# Substitutions in a nanobody against a Flavobacteriales DUF4168 domain-containing protein

Target sequence: MKKTIIFFFLTIPVFLFAQEPTKNQIKNAEKITNYVAEKHSLSKKDKKIFYDATLNQIVTNAAEIKKQGITDSEAKKVVYRKGYNNIKETLSKKFGNQKAVALLKSGNEARRQ

Starting nanobody (VHH) sequence: QVQLQESGGGLVQAGGSLRLSCAASGRTSSNRVYGWFRQAPGKEREFVAAISIFFDSTYDADSVKGRFAISRDNAKNTVYLQMNSLKPEDTAVYYCAAAYYYNNVRRPERYNYWGQGTQVTVSS

In silico complex, binder last:
């Protein structure tokens, strides 16, 4: 039985599933975070929390689109909607639901700039 | 990719000081946290200190608080660990590490890149 090998391979694939963010993904997360942090006067601590959540969701959405081979823009919206629910849950644990929704609304505004 | 190269390790008497350096090269613009970890023979890798890049927040393990100080030089992509009042129990291989995210800086699993380590030996 190769249970130890399977465990070791699962450790390696976990690293592979946490793909390195691209320069553009980093730049986008910074843009969104700076806009939201300024509008809501986020502390340094809250800015770091929001940045990490935003970058993780950008990376996760892109990885899911690639994994499923999605090329259709309407089909991509399904991934983005699920991603929104995920980041909303993450931010709600840190900020409460009302503030999480407000921050995400501002995050959507930043994307339209 | 990111490469991390530690330097400044060596032999020192108890009560002495050493300064470790970690030079980062490659695609360093994605890094948000640099950390120092250490590993003594037969022990698990242990968090020592970390610094966030744009906020310059620092984090220390309780075992080194007041004795070790992490800092960095933005222009040189270099992180330092100043180690004062060294004790024999500080003897270990010291590793520099880098991470893309700010959270969980004390957890080795959060770090995406690691140096090869530098030996620090503190004699009685």
């Amino acid at each position: 039985m190769k249970k130890t090998i399977i465990f070791f391979f699962l450790t390696i694939p976990v690293f592979l599933f946490a793909q390195e963010p691209t320069k553009n993904q980093i730049k986008n997360a910074e843009k969104i975070t700076n806009y939201v942090a300024e509008k809501h006067s986020l502390s340094k601590k809250d800015k770091k929390i929001f940045y990490d959540a935003t970058l993780n969701q950008i990376v996760t959405n892109a990885a899911e689109i690639k994994k499923q081979g999605i090329t259709d823009s309407e089909a991509k919206k399904v991934v983005y909607r699920k991603g929104y629910n995920n980041i909303k849950e993450t931010l709600s644990k840190k900020f409460g639901n009302q503030k999480a929704v407000a921050l995400l609304k501002s995050g959507n505004e930043a994307r339209r700039q | 990719q990111v490469q991390l190269q530690e330097s400044g390790g060596g032999l020192v008497q108890a009560g002495g000081s050493l300064r470790l350096s970690c030079a980062a090269s490659g695609r360093t613009s994605s890094n948000r946290v640099y950390g120092w970890f250490r590993q003594a023979p037969g022990k698990e890798r242990e968090f020592v200190a970390a610094i966030s890049i744009f906020f310059d927040s620092t984090y220390d393990a309780d075992s080194v608080k007041g004795r070790f100080a992490i800092s960095r030089d933005n222009a040189k992509n270099t992180v330092y660990l100043q180690m004062n009042s060294l004790k024999p129990e500080d003897t270990a291989v010291y590793y520099c590490a880098a991470a893309y995210y700010y959270n969980n800086v004390r957890r080795p699993e959060r770090y995406n890149y690691w140096g090869q380590g530098t030996q620090v030996t503190v004699s009685s």

The site on this DUF4168 domain-containing protein was mostly helical. It included Lys23, Ile26 and Glu30, a lysine-rich patch of Lys44, Lys47 and Lys48, and then Ile49, Tyr51, Asp52, Leu55, Asn56 and Val59. Glu20 and Pro21 lay in a loop. Numbering is sequential along each chain and follows no antibody scheme.

The starting nanobody used CDR1 to reach the target's Glu30 and Tyr51, CDR2 to meet the lysines, and CDR3 to span from Glu20 to Asn56. Each variant was made from the best design at that point, called the working design, and compared with it. All structures and binding effects here were computed, and none was measured in an experiment.

## F55S

Carrying F55S, the modelled complex appeared far less stable than the working design. The binder's Phe55, in CDR2, had rested against the target's Lys44, Lys47 and Lys48. With serine there, no reliable pose emerged, so there were no new contacts to interpret. Lysine has a long hydrocarbon stem that a ring can lie against, and serine was probably too small to engage the patch.

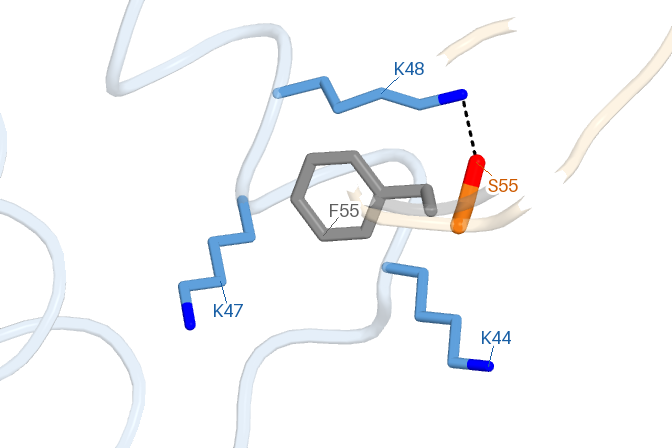
F55S is shown with the old side chain in gray, the new one in orange and the target's Lys44, Lys47 and Lys48 in blue. These views use one predicted model apiece and draw its polar contacts as dashes; the discussion ignores those that don't recur across predictions.

## Y102E

According to the structural model, Y102E decreased binding. Tyr102, in the binder's CDR3, had lain against the target's Lys48, Tyr51 and Asp52, with a backbone hydrogen bond to Asp52. Glutamate only grazed Lys48, and the pose shifted. The binder's Phe54 picked up the target's Glu30, Asn34 and Lys47, but its Arg32 lost Tyr51 and its Phe55 lost Lys44. An acid seemed a poor replacement for a broad ring, especially so near the target's own aspartate.

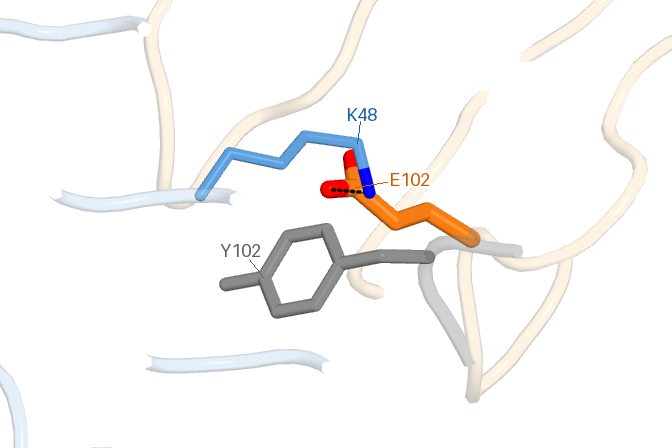
Y102E is shown near the target's Lys48, with the old binder laid onto the new pose.

## Y100N

Benchmarked against the working design, the Y100N variant ranked lower for predicted binding. The binder's Tyr100, in CDR3, had hydrogen-bonded to the target's Glu20 and leaned on both Glu20 and Pro21. The nanobody now adopted a different pose, where asparagine merely brushed the target's Lys23 and Ile26. Asparagine can donate a hydrogen bond, but it probably lacked the reach and flat surface needed at this loop.

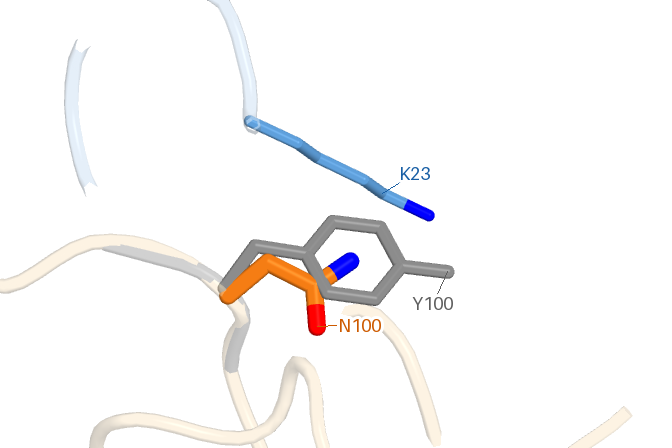
Y100N is shown near the target's Lys23, with the old binder superposed on the new pose.

## Y101A

With Y101A in place, the binder was predicted to underperform the working design. Its CDR3 residue Tyr101 had covered the target's Asp52, Leu55 and Asn56. Alanine made only a glancing contact with the target's Ile26, in a different pose. Cutting the side chain back to a methyl group likely removed a support that held CDR3 against the helix.

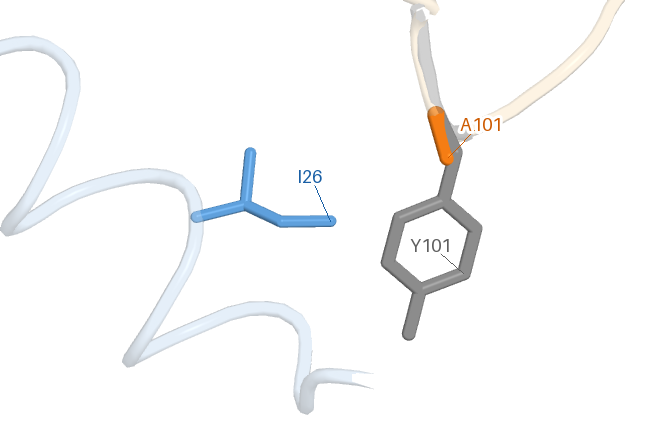
Y101A is shown near the target's Ile26, with the old binder overlaid on the new pose.

## Y113F

Checked in silico, Y113F looked like a wash, so the binder kept Tyr113. This CDR3 residue had hydrogen-bonded to the target's Glu20. Phenylalanine, lacking the hydroxyl, hardly reached Glu20, while the binder's Tyr100 gained contact with the target's Ile26. Either the hydrogen bond was worth little or the new packing made up for it.

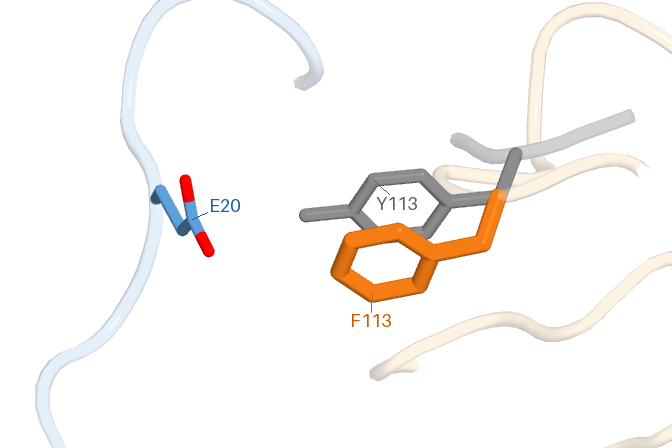
Y113F is shown beside the target's Glu20.

## Y113M

Y113M seemed to hurt predicted binding. The hydrogen bond from the binder's Tyr113 to the target's Glu20 was lost again, but methionine found no lasting contact with the target and the pose was different. Since phenylalanine had been tolerated, the ring probably mattered more than the hydroxyl. It may have helped shape CDR3, although the target contacts could not establish that.

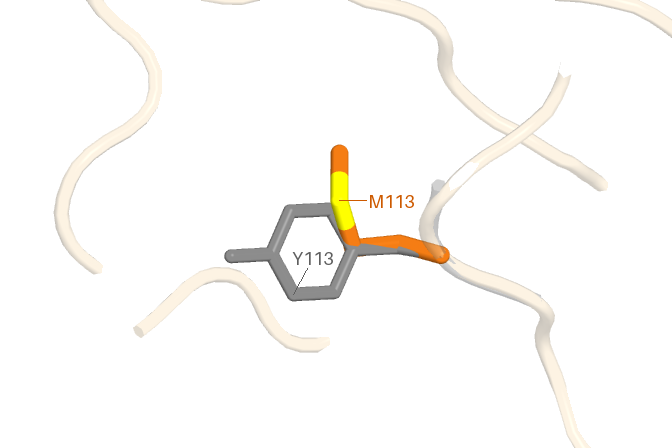
Y113M is shown with the old binder laid onto the new pose and no target residue close enough to draw.

## Y100L

The complex carrying Y100L appeared less stable in the model than the working design. Leucine gave up the hold that the binder's Tyr100 had on the target's Glu20 and Pro21, and it only skimmed Lys23 and Ile26 in a different pose. Polar asparagine and nonpolar leucine had now behaved alike. This suggested that the position needed tyrosine's large ring, its far-reaching hydroxyl, or both.

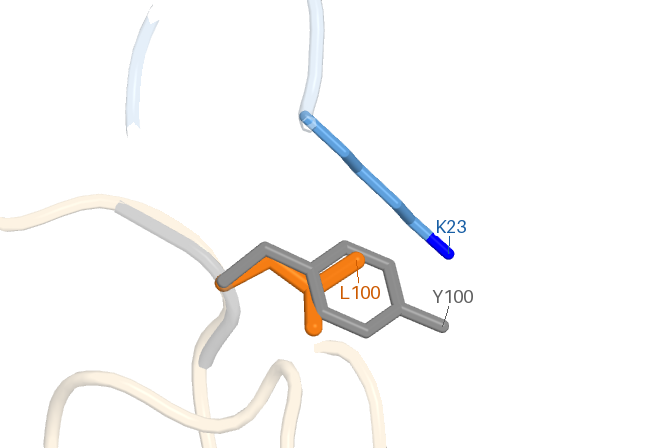
Y100L is shown near the target's Lys23, with the old binder superposed on the new pose.

## F55E

In the structural model, F55E left binding essentially unaffected, and it was not carried forward. Where the binder's Phe55 had contacted the target's Lys44, Lys47 and Lys48, glutamate lay against Lys44 and formed a salt bridge with Lys48. The binder's neighbouring Phe54 took over at Lys47. Charge pairing apparently compensated for the missing ring, an option that serine had not offered.

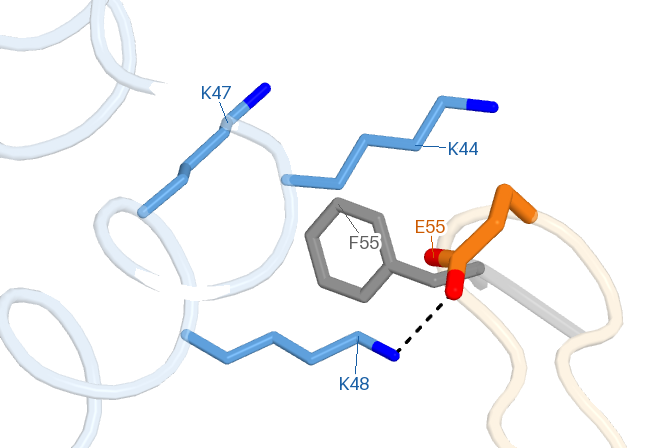
F55E is shown with the target's Lys44, Lys47 and Lys48.

## F55L

Set against the working design, the F55L variant ranked lower for computed binding. Of the target lysines that the binder's Phe55 had covered, leucine contacted only Lys48, and the nanobody sat in a different pose. Hydrophobicity alone did not seem sufficient. Leucine had neither phenylalanine's flat face to span the lysine stems nor glutamate's charge to attract their tips.

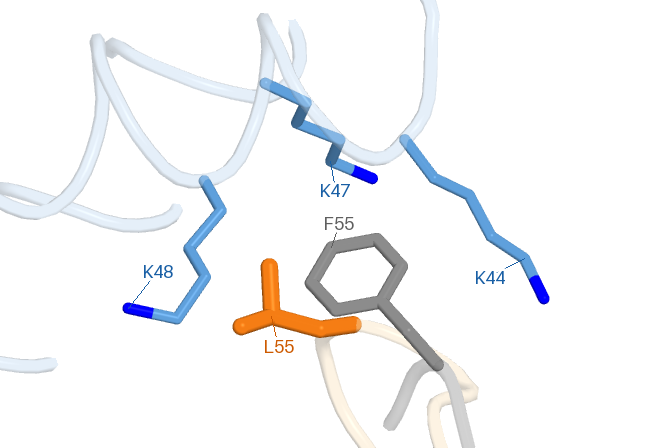
F55L is shown alongside the target's Lys44, Lys47 and Lys48.

## S57D

With S57D in place, the binder was predicted to outperform the working design. Its Ser57, in CDR2, had hydrogen-bonded to the target's Lys48, and aspartate turned that contact into a salt bridge. No other contacts changed, so the likeliest explanation was the added attraction between a carboxylate and a positively charged patch. Unlike F55E, this substitution brought in an acid without sacrificing a ring. The S57D variant became the working design.

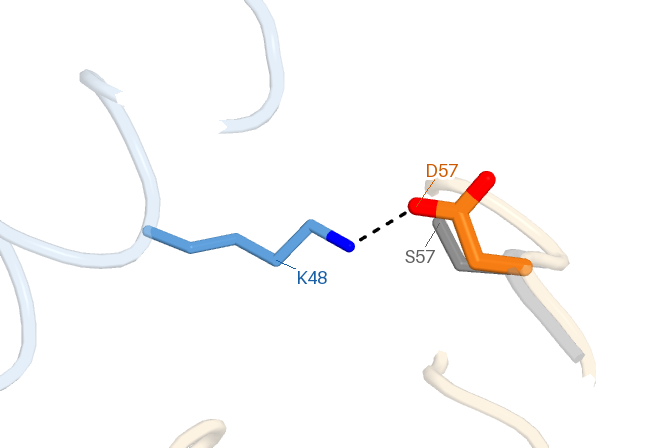
S57D is shown next to the target's Lys48.

## Y102F

Tested in silico on the S57D background, Y102F looked like a downgrade. Like the binder's Tyr102, phenylalanine lay against the target's Lys48, Tyr51 and Asp52 and made the backbone hydrogen bond to Asp52, though the pose shifted. These contacts did not explain the result. The hydroxyl may have helped position the loop or suited its polar surroundings.

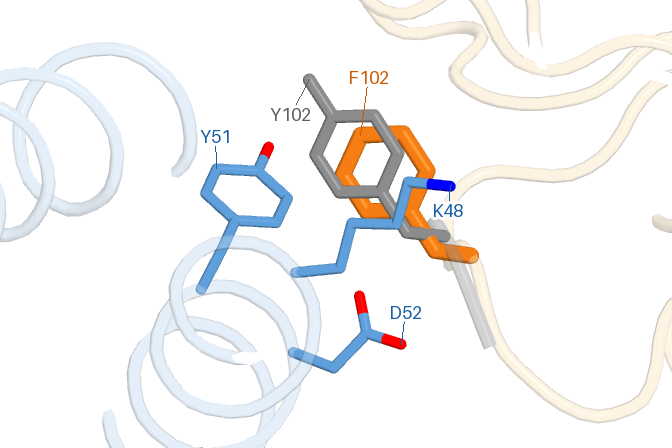
Y102F is shown with the target's Lys48, Tyr51 and Asp52.

## R32L

R32L seemed to hurt predicted binding badly. The binder's Arg32, in CDR1, had formed a salt bridge with the target's Glu30 while both hydrogen-bonding to Tyr51 and lying against it. Leucine held no stable contact, and the pose shifted. The binder's Asn31 and Phe54 moved in on Glu30, but its Phe55 lost the target's Lys44 and its Tyr102 stopped packing against Asp52. Arginine's length, charge and flat guanidinium group probably made it an anchor that those neutral neighbours could not replace.

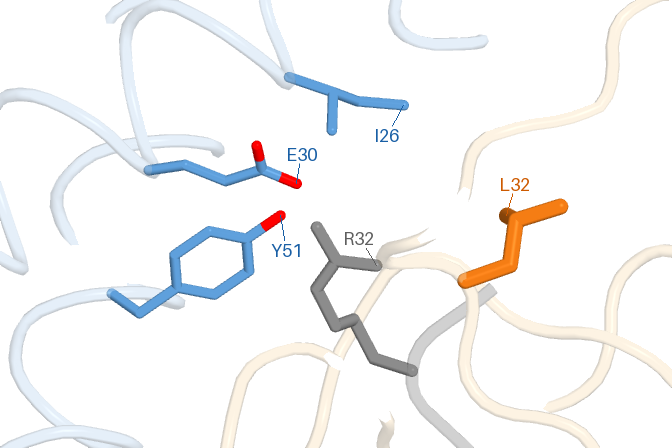
R32L is shown with the target's Ile26, Glu30 and Tyr51.

## F55W

With F55W, the computed complex appeared far less stable than the working design. Tryptophan retained contact with the target's Lys44 but not with Lys47 or Lys48, which the binder's Phe55 had also reached. The binder's Tyr59 lost its hydrogen bond to Lys48, while its Ser52 gained one and its Phe54 met Lys47. The larger ring probably fitted the patch poorly. Together with serine and leucine, it suggested that a neutral residue here needed roughly phenylalanine's size and shape.

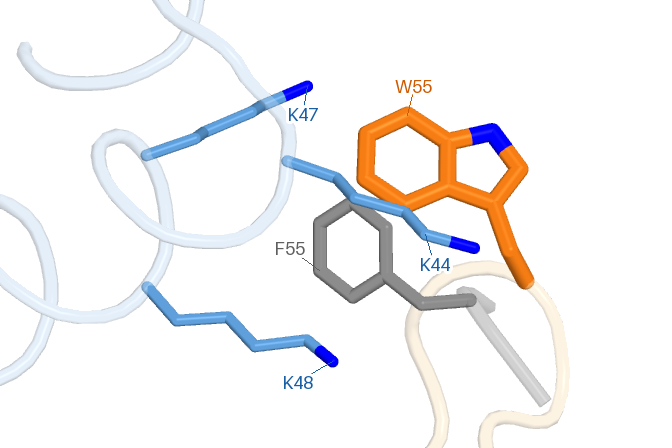
F55W is shown beside the target's Lys44, Lys47 and Lys48.

## Y59L

According to the model, Y59L increased binding. The binder's Tyr59, in CDR2, had hydrogen-bonded to the target's Lys48, whereas leucine had no persistent contact with the target. Instead, the binder's Ser52 hydrogen-bonded to Lys48 and its Asn103 to the Lys48 backbone, while its Tyr102 lost some packing against the target's Asp52.

The benefit was presumably indirect, with the smaller side chain letting other residues settle around the lysine. The Ser52 bond was unlikely to be the whole reason, since it had also appeared with F55W. The working design now carried S57D and Y59L.

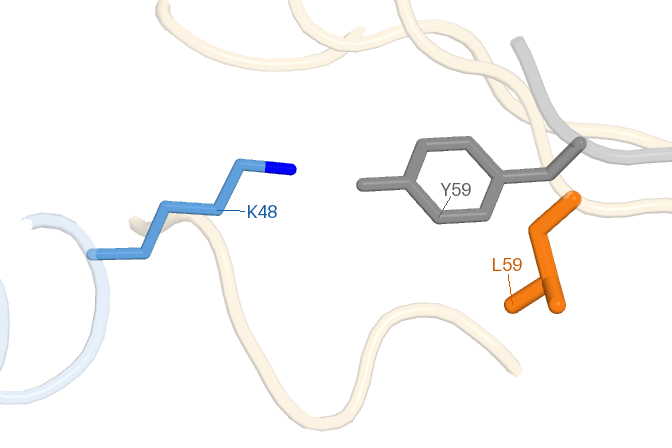
Y59L is shown near the target's Lys48.

## S30G

Compared with the working design, the S30G variant ranked about equally for predicted binding, and it was not kept. The binder's Ser30, in CDR1, had only grazed the target's Lys23 and Ile26, and glycine just brushed Ile26. Elsewhere, the binder's Tyr102 regained its packing against the target's Asp52, and the binder's Ser52 lost its bond to Lys48. Position 30 seemed peripheral, with little for a small side chain to do.

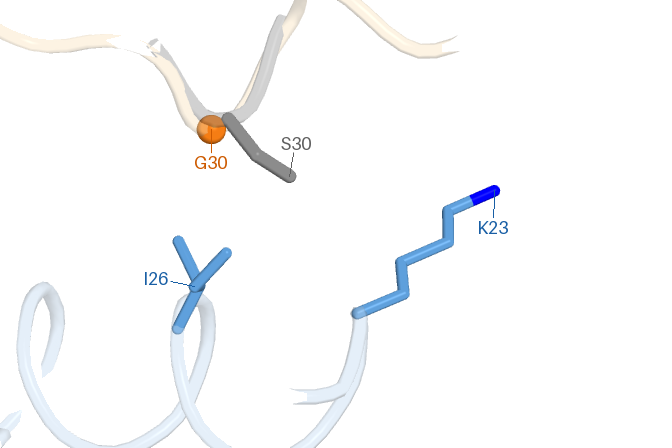
S30G is shown with the target's Lys23 and Ile26.

## Y101N

With Y101N, the binder was predicted to fall far short of the working design. Its Tyr101 had lain across the target's Asp52, Leu55 and Asn56, and the asparagine variant gave no trustworthy pose from which to read contacts. As with alanine, losing the broad ring was the likely problem, and a small polar amide would be a poor partner for Leu55.

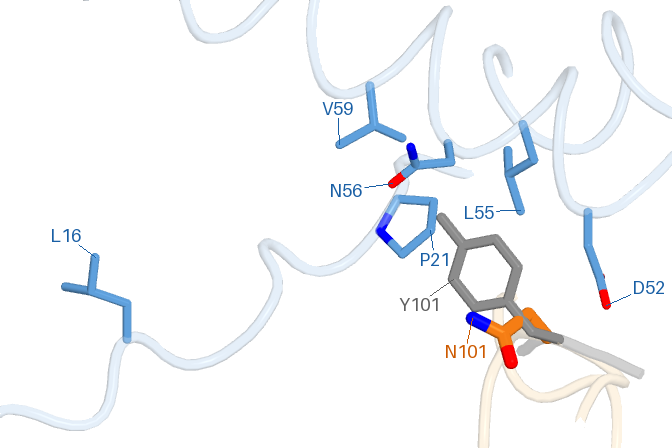
Y101N is shown with the target's Leu16, Pro21, Asp52, Leu55, Asn56 and Val59.

## N103D

Checked in silico, N103D looked like a step down. The binder's Asn103, in CDR3, had hydrogen-bonded to the backbone of the target's Lys48, and to Asp52 through both its side chain and its backbone. Aspartate kept only the backbone bond to Asp52 and put its negative charge close to that acid. The binder's Tyr102 regained packing against Asp52, but this apparently did not offset the repulsion and the loss of the amide as a hydrogen-bond donor.

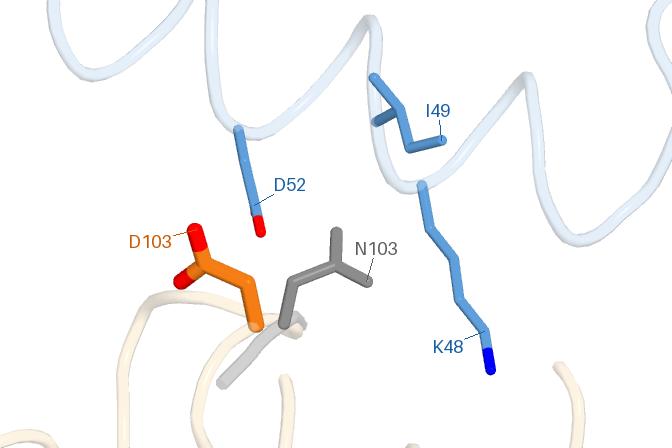
N103D is shown with the target's Lys48, Ile49 and Asp52.

## The resulting design

The best design overall carried S57D and Y59L. It ranked far above the starting nanobody for predicted binding, and its interface was modelled with confidence.

Final sequence: QVQLQESGGGLVQAGGSLRLSCAASGRTSSNRVYGWFRQAPGKEREFVAAISIFFDDTLDADSVKGRFAISRDNAKNTVYLQMNSLKPEDTAVYYCAAAYYYNNVRRPERYNYWGQGTQVTVSS

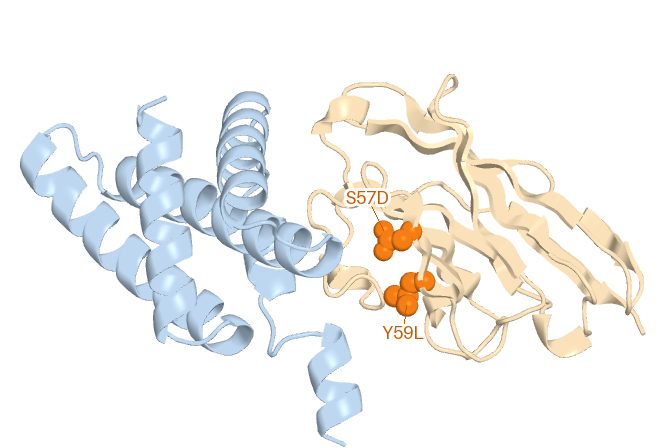
The whole final complex is shown with the target in pale blue, the binder in pale orange and the S57D and Y59L side chains as orange spheres.

## What this target wants from a binder

At the target's lysine patch, the predictions favored phenylalanine at binder position 55 and aspartate at 57, paired with Lys48. Glutamate was a comparable alternative at 55, though it was only tried without Asp57, while serine, leucine and tryptophan were disfavored. Leucine was preferred to tyrosine at 59 despite making no lasting contact itself.

At the target's acidic residues, the predictions favored positive charge or hydrogen-bond donors. The binder's Arg32 served Glu30 and the nearby Tyr51, and its Asn103 served Asp52. Leucine at 32 and acids at 102 or 103 were choices to avoid, so negative charge seemed useful only where it faced the lysines and stayed clear of Asp52.

Across CDR3, the predictions favored keeping the aromatic surface: the binder's Tyr100 against the target's Glu20, Pro21 and Ile26, its Tyr101 against Asp52, Leu55 and Asn56, and its Tyr102 against Lys48 and Tyr51. Every replacement tried at these positions lowered predicted binding, even phenylalanine at 102. There was more latitude at binder position 113, which accepted either tyrosine or phenylalanine but not methionine, and at 30, where serine and glycine did equally well.